# Reading a minibinder's interface with a DUF2059 protein

The surface covered by the binder is mostly helical, with exposed hydrophobic side chains lying among many acidic ones. It belongs to a bacterial DUF2059 domain-containing protein, and the 65-residue minibinder meets it with two helices.

Target sequence: MFKLDENLLKELGLGTLPAAEKNKMLGHIYETLEMRVGMKLAEQMSNEQLDEFEAFIDKNDEAGALKWLETNFPNYKQVVADELESLKAEIKQAAPQIIAASQADHGQTAT

Starting binder: NARKRFKKAFKLMEKIYNKQFKKFAGEDGEEELEEDEEDEDILKFAKKILSVFGLLVFYFLFFDN

All structures and binding effects here are computed predictions, with no experimental measurements behind them. Each step mutates the best design so far and is compared with it; only improvements carry forward. Mutated residues are the binder's, and the partners they touch are the target's.

## Step 1: F60E + F62I

Phe60 lies against Lys77, Val80 and Ala81, while Phe62 has no steady partner. Can both rings go?

Result: Predicted affinity is about the same. Glu60 keeps Lys77 and Val80 and trades Ala81 for Phe2; Ile62 stays unengaged. Neither ring appears essential.

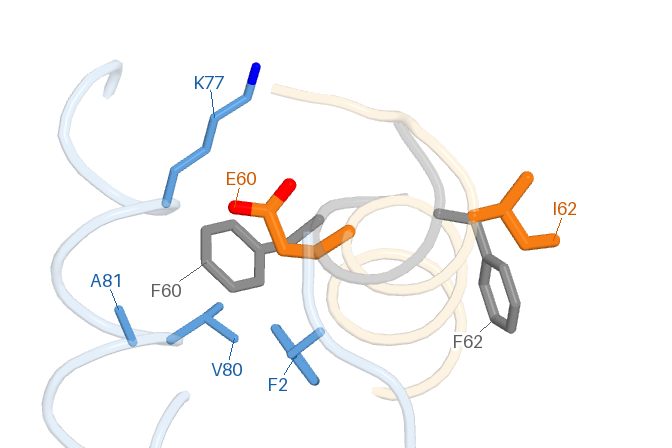
F60E + F62I near the target's Lys77 and Val80, with old side chains gray, new ones orange and target residues blue. Throughout, dashed lines are the polar contacts of just the one model drawn; a bond that most other predictions lack is treated as absent in the text.

## Step 2: F21M + L61V

Phe21 touches His28, Ile91, Ala94 and Ile98; Leu61 touches Phe2 and Tyr30. What do smaller side chains do?

Result: Little change in affinity is expected. Met21 retains His28 and Ile91, and Val61 only Phe2, so the lost contacts seem dispensable.

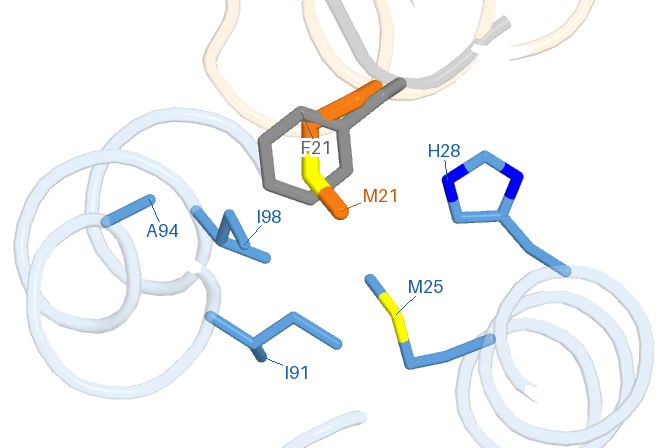
F21M beside the target's His28, Ile91 and Ile98.

## Step 3: K48W + L56V

Lys48 rests on Ile57 and Asn60, and Leu56 on Leu66 and Tyr76. What if one grows and the other shrinks?

Result: The pair is expected to reduce affinity. Trp48 keeps both partners, but Val56 loses Leu66, and the binder's Arg5 loses its salt bridge to Asp58. Either loss could contribute.

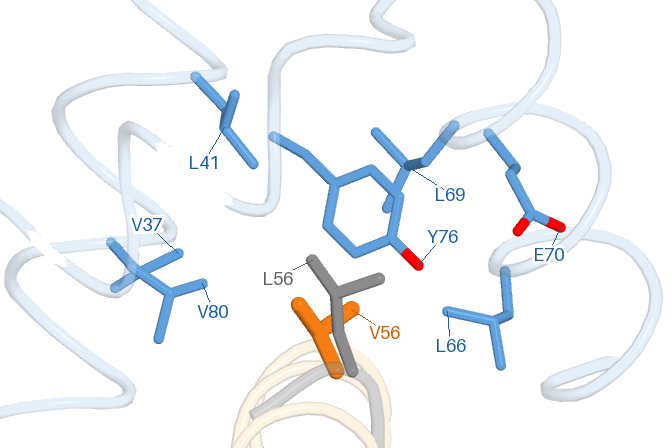
L56V near the target's Leu66 and Tyr76.

## Step 4: F24A + I49W

Phe24 spans Lys24, Met25, His28 and Ile98, whereas Ile49 meets only Ile57. Can bulk move between these sites?

Result: Expected affinity falls sharply. Ala24 just grazes His28. Trp49 reaches the target's Ala42, Leu50 and Phe53, the last two of which the binder's Phe6 loses. Both an emptied patch and crowding are plausible causes.

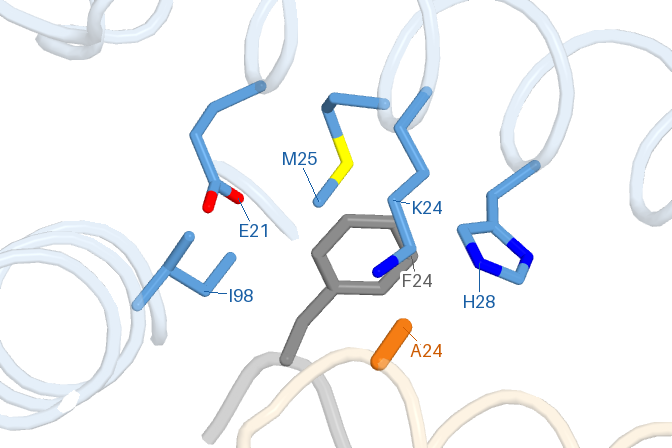
F24A beside the target's Met25, His28 and Ile98.

## Step 5: F21L + F24V

Phe21 and Phe24 share His28 and Ile98. Can branched aliphatic residues replace both?

Result: This is expected to reduce affinity. Leu21 has no steady contact and Val24 holds only Ile98. New contacts elsewhere apparently cannot make up for the uncovered patch.

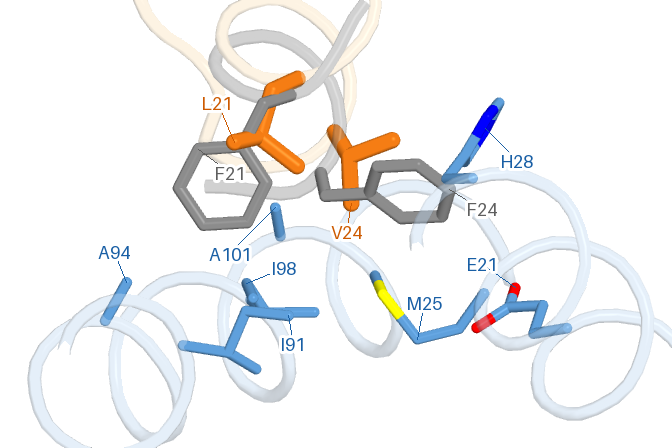
F21L + F24V near the target's His28, Ile91 and Ile98.

## Step 6: Y59E + F62I

Tyr59 leans on Leu66, and Phe62 has no regular partner. How do an acid and an isoleucine compare?

Result: The pair is expected to enhance affinity, and both mutations carry forward. Glu59 gives up Leu66 and sits near the like-charged Glu70, while Ile62 remains unengaged. The contacts do not explain the gain.

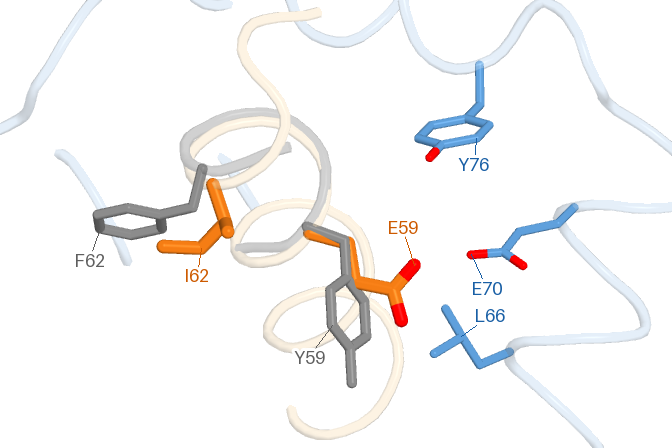
Y59E + F62I with the target's Leu66, Glu70 and Tyr76.

## Step 7: F53L + L56E

The binder's Phe53 contacts Glu34, Gly38, Leu41, Leu69 and the target's own Phe53; Leu56 meets Leu66 and Tyr76. How do leucine and glutamate fare here?

Result: A reduction in affinity is expected. Leu53 keeps only Glu34 and Gly38. Glu56 lies among Leu66, Leu69 and Tyr76, close to Glu70. Lost packing and a charge in hydrophobic surroundings may both hurt.

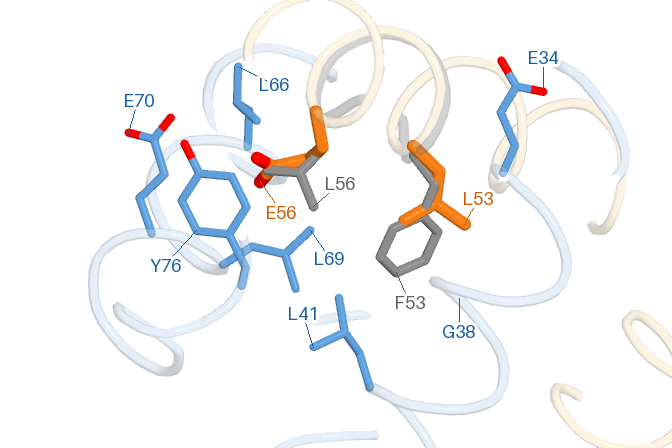
F53L + L56E near the target's Leu41, Leu69 and Glu70.

## Step 8: E14K + V57I

Glu14 touches Met35, and Val57 sits against Tyr30, Leu33 and Glu34. Do a reversed charge and an extra carbon matter?

Result: Expected affinity holds steady. Lys14 still meets Met35, probably through its aliphatic stem, and Ile57 adds Val80 without evident benefit.

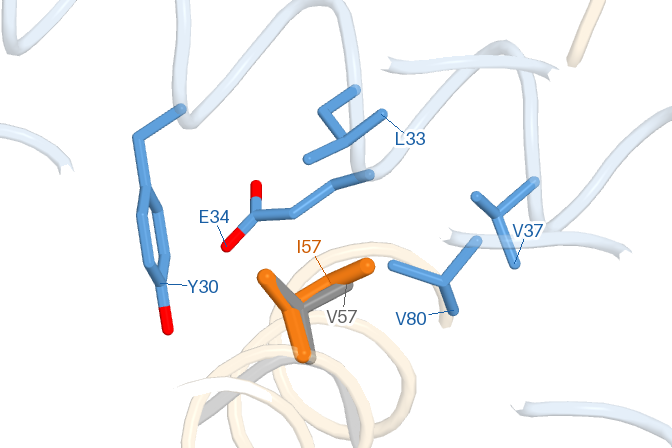
V57I among the target's Tyr30, Leu33 and Val80.

## Step 9: F10V + F45V

Phe10 covers Gly38, Met39 and Ala42; Phe45 covers Glu54 and Ile57. Will valines serve?

Result: They are expected to reduce affinity greatly. Val10 touches Met35 and Met39, Val45 hardly reaches Ile57, and the binder's Phe6 shifts toward Gly38 and Ala42. Valine is probably too short at one or both sites.

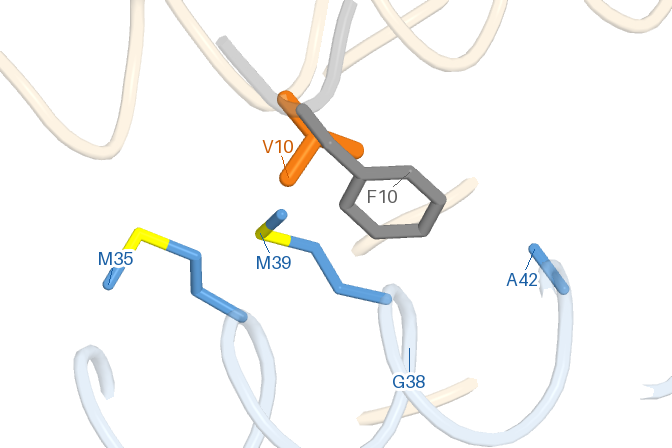
F10V beside the target's Gly38, Met39 and Ala42.

## Step 10: F6M + L50F

Phe6 touches the target's Leu50, Phe53 and Glu54, while the binder's Leu50 touches Glu34 and Met35. What if the ring changes places?

Result: Predicted affinity drops. Met6 loses Glu54 and Phe50 loses Glu34, suggesting a poorer fit, though neither mutation is tested alone.

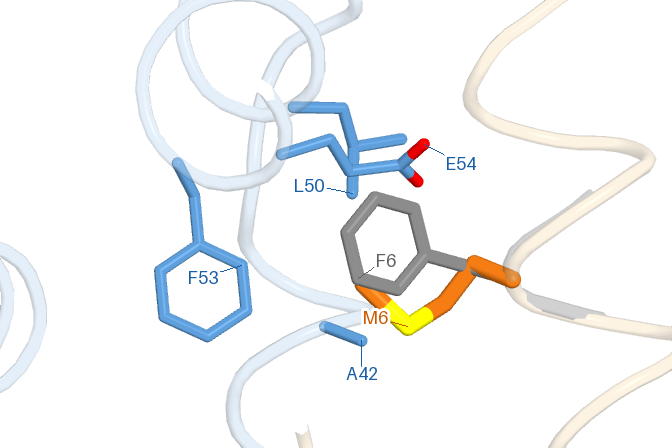
F6M near the target's Leu50, Phe53 and Glu54.

## Step 11: F6I + Y17F

Phe6 has those same partners, and Tyr17 lies along Glu31, Thr32 and Met35. Are the former's ring and the latter's hydroxyl needed?

Result: No real change in affinity is expected. Ile6 keeps only the target's Leu50, and Phe17 keeps Glu31 and Met35. The binder's Ile49 now reaches the target's Phe53, perhaps compensating.

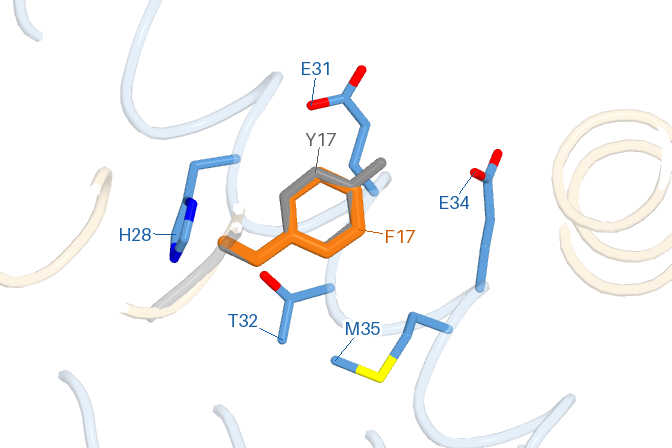
Y17F beside the target's Glu31, Thr32 and Met35.

## Step 12: A25Y + F45H

Ala25 brushes Gln97, Ile98 and Ala101; Phe45 rests on Glu54 and Ile57. What do polar rings bring?

Result: Together they are expected to reduce affinity. Tyr25 meets Ala94 and Ile98, and His45 keeps Ile57 and hydrogen-bonds to Glu54. However, the binder's Ala2 and Phe6 lose Glu54, so disturbed packing may outweigh the additions.

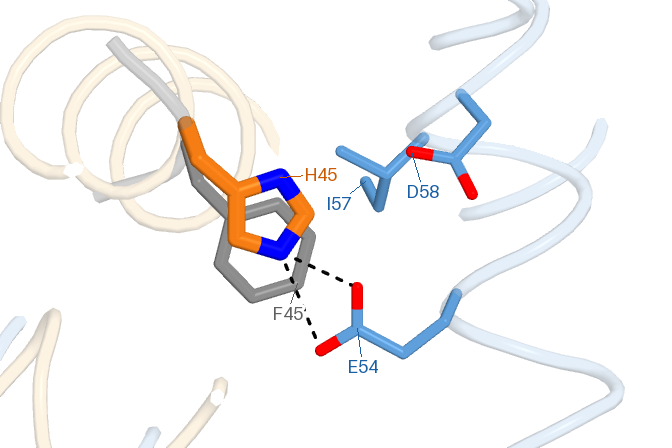
F45H near the target's Glu54 and Ile57.

## Step 13: L55M + L61M

Leu55 touches Glu62, and Leu61 touches Phe2, Leu4 and Tyr30. Does flexible methionine make a difference?

Result: Predicted affinity is essentially unchanged. Met55 adds Leu66 and Met61 keeps its predecessor's partners, as suits a swap between similar hydrophobic residues.

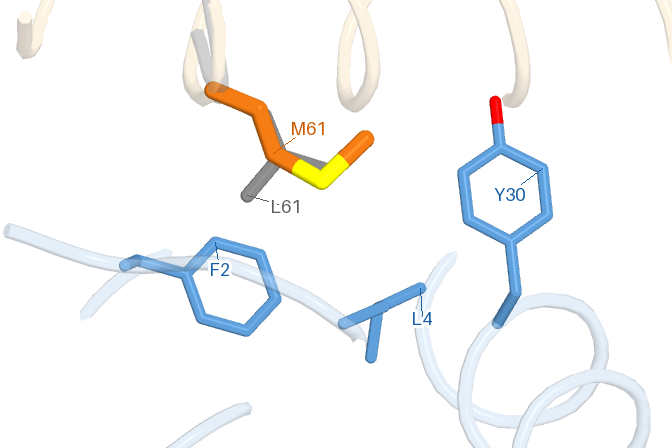
L61M among the target's Phe2, Leu4 and Tyr30.

## Step 14: A25K + I49V

Ala25 only skims Gln97, Ile98 and Ala101, and Ile49 meets Ile57. What follows from lengthening one and trimming the other?

Result: These mutations are expected to enhance affinity, and both carry forward. Lys25 lies against Ala94 and Gln97, with a backbone hydrogen bond to Gln97; Val49 keeps Ile57. The binder's Gln20, Glu27 and Lys48 gain hydrogen bonds to His28, Gln97 and Asn60, respectively. Better seating may explain the gain.

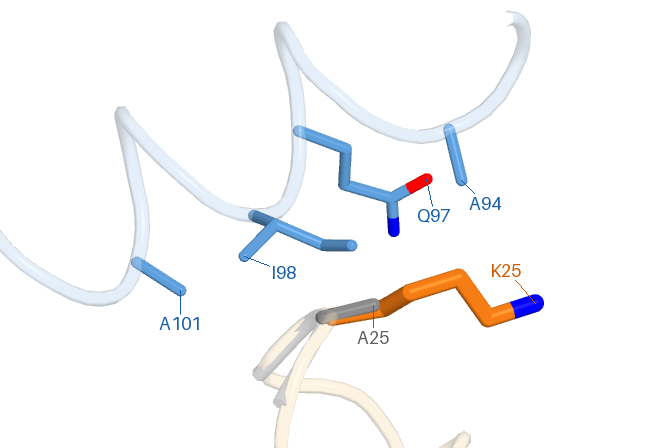
A25K beside the target's Ala94 and Gln97.

## Step 15: F10Y + V52R

Phe10 covers Gly38, Met39 and Ala42, while Val52 nestles among the target's Phe53, Ile57, Glu62 and Ala65. Is there room for polar groups?

Result: A large loss of affinity is expected. Tyr10 leaves Gly38 and Ala42, and Arg52 loses Ile57 without forming a salt bridge to Glu62. The binder's Arg5 also loses Asp58. One or both sites may be too snug.

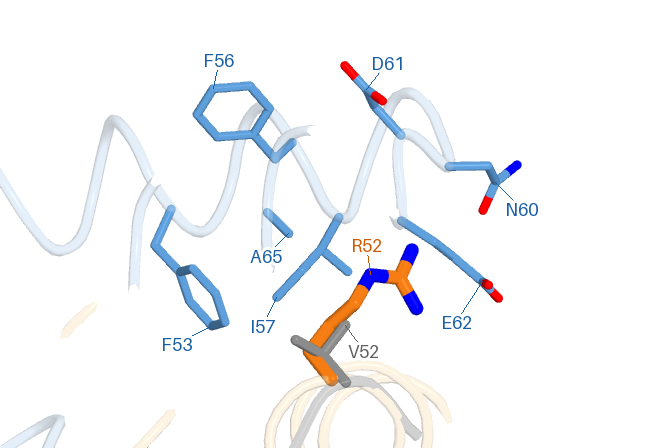
V52R near the target's Phe53, Ile57 and Glu62.

## Step 16: F6W + E14M

Phe6 meets the target's Leu50, Phe53 and Glu54, and Glu14 meets Met35. What does more hydrophobic surface do?

Result: It is expected to reduce affinity. Trp6 trades Glu54 for Ala42 and Met14 adds Met39, but the binder's Ala2 loses Asp51 and Glu54. The larger ring may nudge the first helix away.

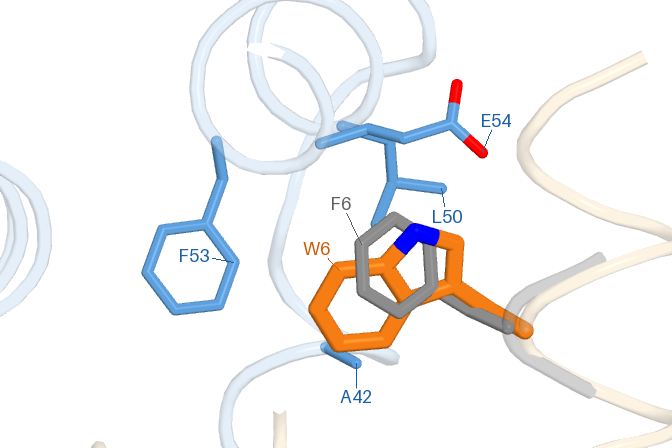
F6W among the target's Ala42, Leu50 and Phe53.

## Step 17: F24M + F63I

Phe24 spans Lys24, Met25, His28 and Ile98; Phe63 has no steady partner. Must they be aromatic?

Result: Affinity is expected to stay level. Met24 keeps all but Ile98, probably reaching where alanine and valine could not, and Ile63 stays unengaged. The binder's Gln20 and Lys25 lose their hydrogen bonds, which therefore seem nonessential.

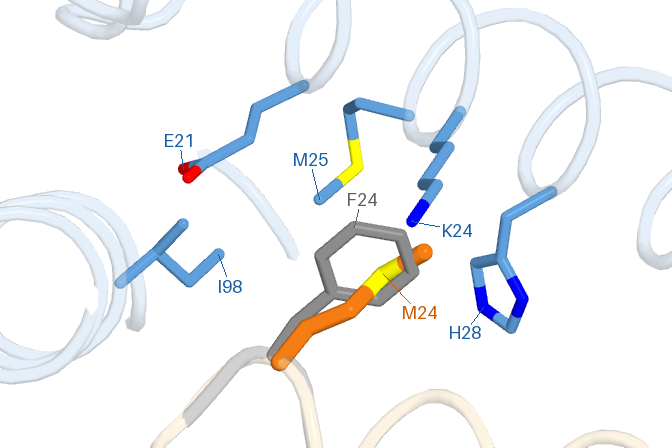
F24M beside the target's Lys24, Met25 and His28.

## Step 18: K48L + F53H

Lys48 touches Ile57 and hydrogen-bonds to Asn60, while the binder's Phe53 fills the space around Gly38, Leu41 and Leu69. Can polar and nonpolar character be exchanged?

Result: The exchange is expected to reduce affinity severely. The variant cannot be placed reliably on the target, so its contacts are unknown. Burying a polar histidine is one possible cause.

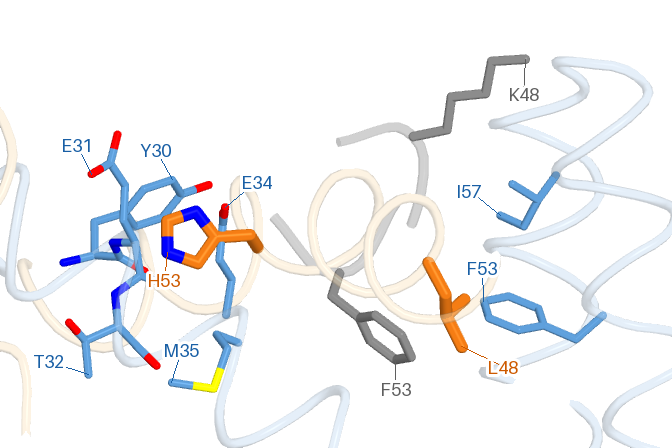
K48L + F53H laid onto the earlier design's pose, near the target's Glu34, Phe53 and Ile57.

## Step 19: K25N + L56Y

Lys25 engages Ala94 and Gln97, and Leu56 touches Leu66 and Tyr76. How do an amide and a phenol compare?

Result: Expected affinity drops steeply. Tyr56 adds Leu41, Leu69 and a hydrogen bond to Phe73's backbone, but Asn25 makes only glancing contact, and the binder's Gln20 and Glu27 lose their hydrogen bonds. Crowding at 56 or loosening around 25 could be responsible.

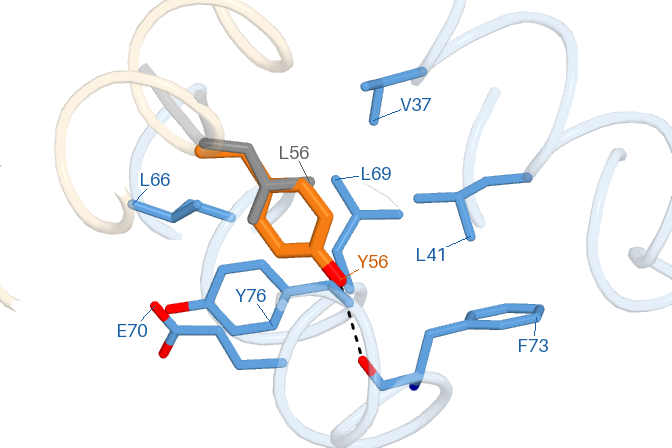
L56Y among the target's Leu41, Leu69 and Phe73.

## What this target wants from a binder

The best design overall carries A25K + I49V + Y59E + F62I. It has a confidently modelled interface and is expected to bind more tightly than the start.

Final binder: NARKRFKKAFKLMEKIYNKQFKKFKGEDGEEELEEDEEDEDILKFAKKVLSVFGLLVFEFLIFDN

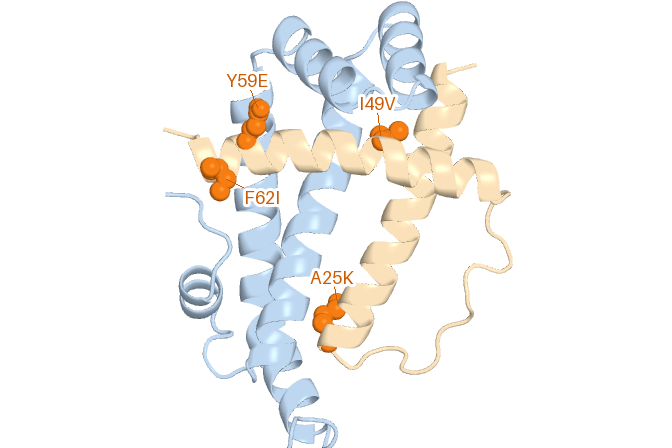
The final complex, with the target pale blue, the binder pale orange and side chains changed from the start as orange spheres.

The predictions favor a closely fitted hydrophobic core: the binder's Phe10 over Gly38 and Ala42, Phe45 on Ile57, Phe53 against Leu41 and Leu69, and Leu56 between Leu66 and Tyr76. Every variant altering these positions fares worse, though paired mutations leave individual blame uncertain.

Binder positions 21 and 24 appear to need long hydrophobic side chains, either phenylalanine or methionine, beside the target's His28. Compact hydrophobic residues suit 49 and 52. At the rim, the predictions favor keeping Lys25 and Lys48, while positions 14, 17, 55, 57 and 60 to 63 accept some substitution.

They disfavor shortening core side chains, putting charged or polar groups among the target's hydrophobic residues, and adding tryptophan at 6, 48 or 49. Extra contacts at a mutated site do not by themselves predict tighter binding, so check what the rest of the interface loses.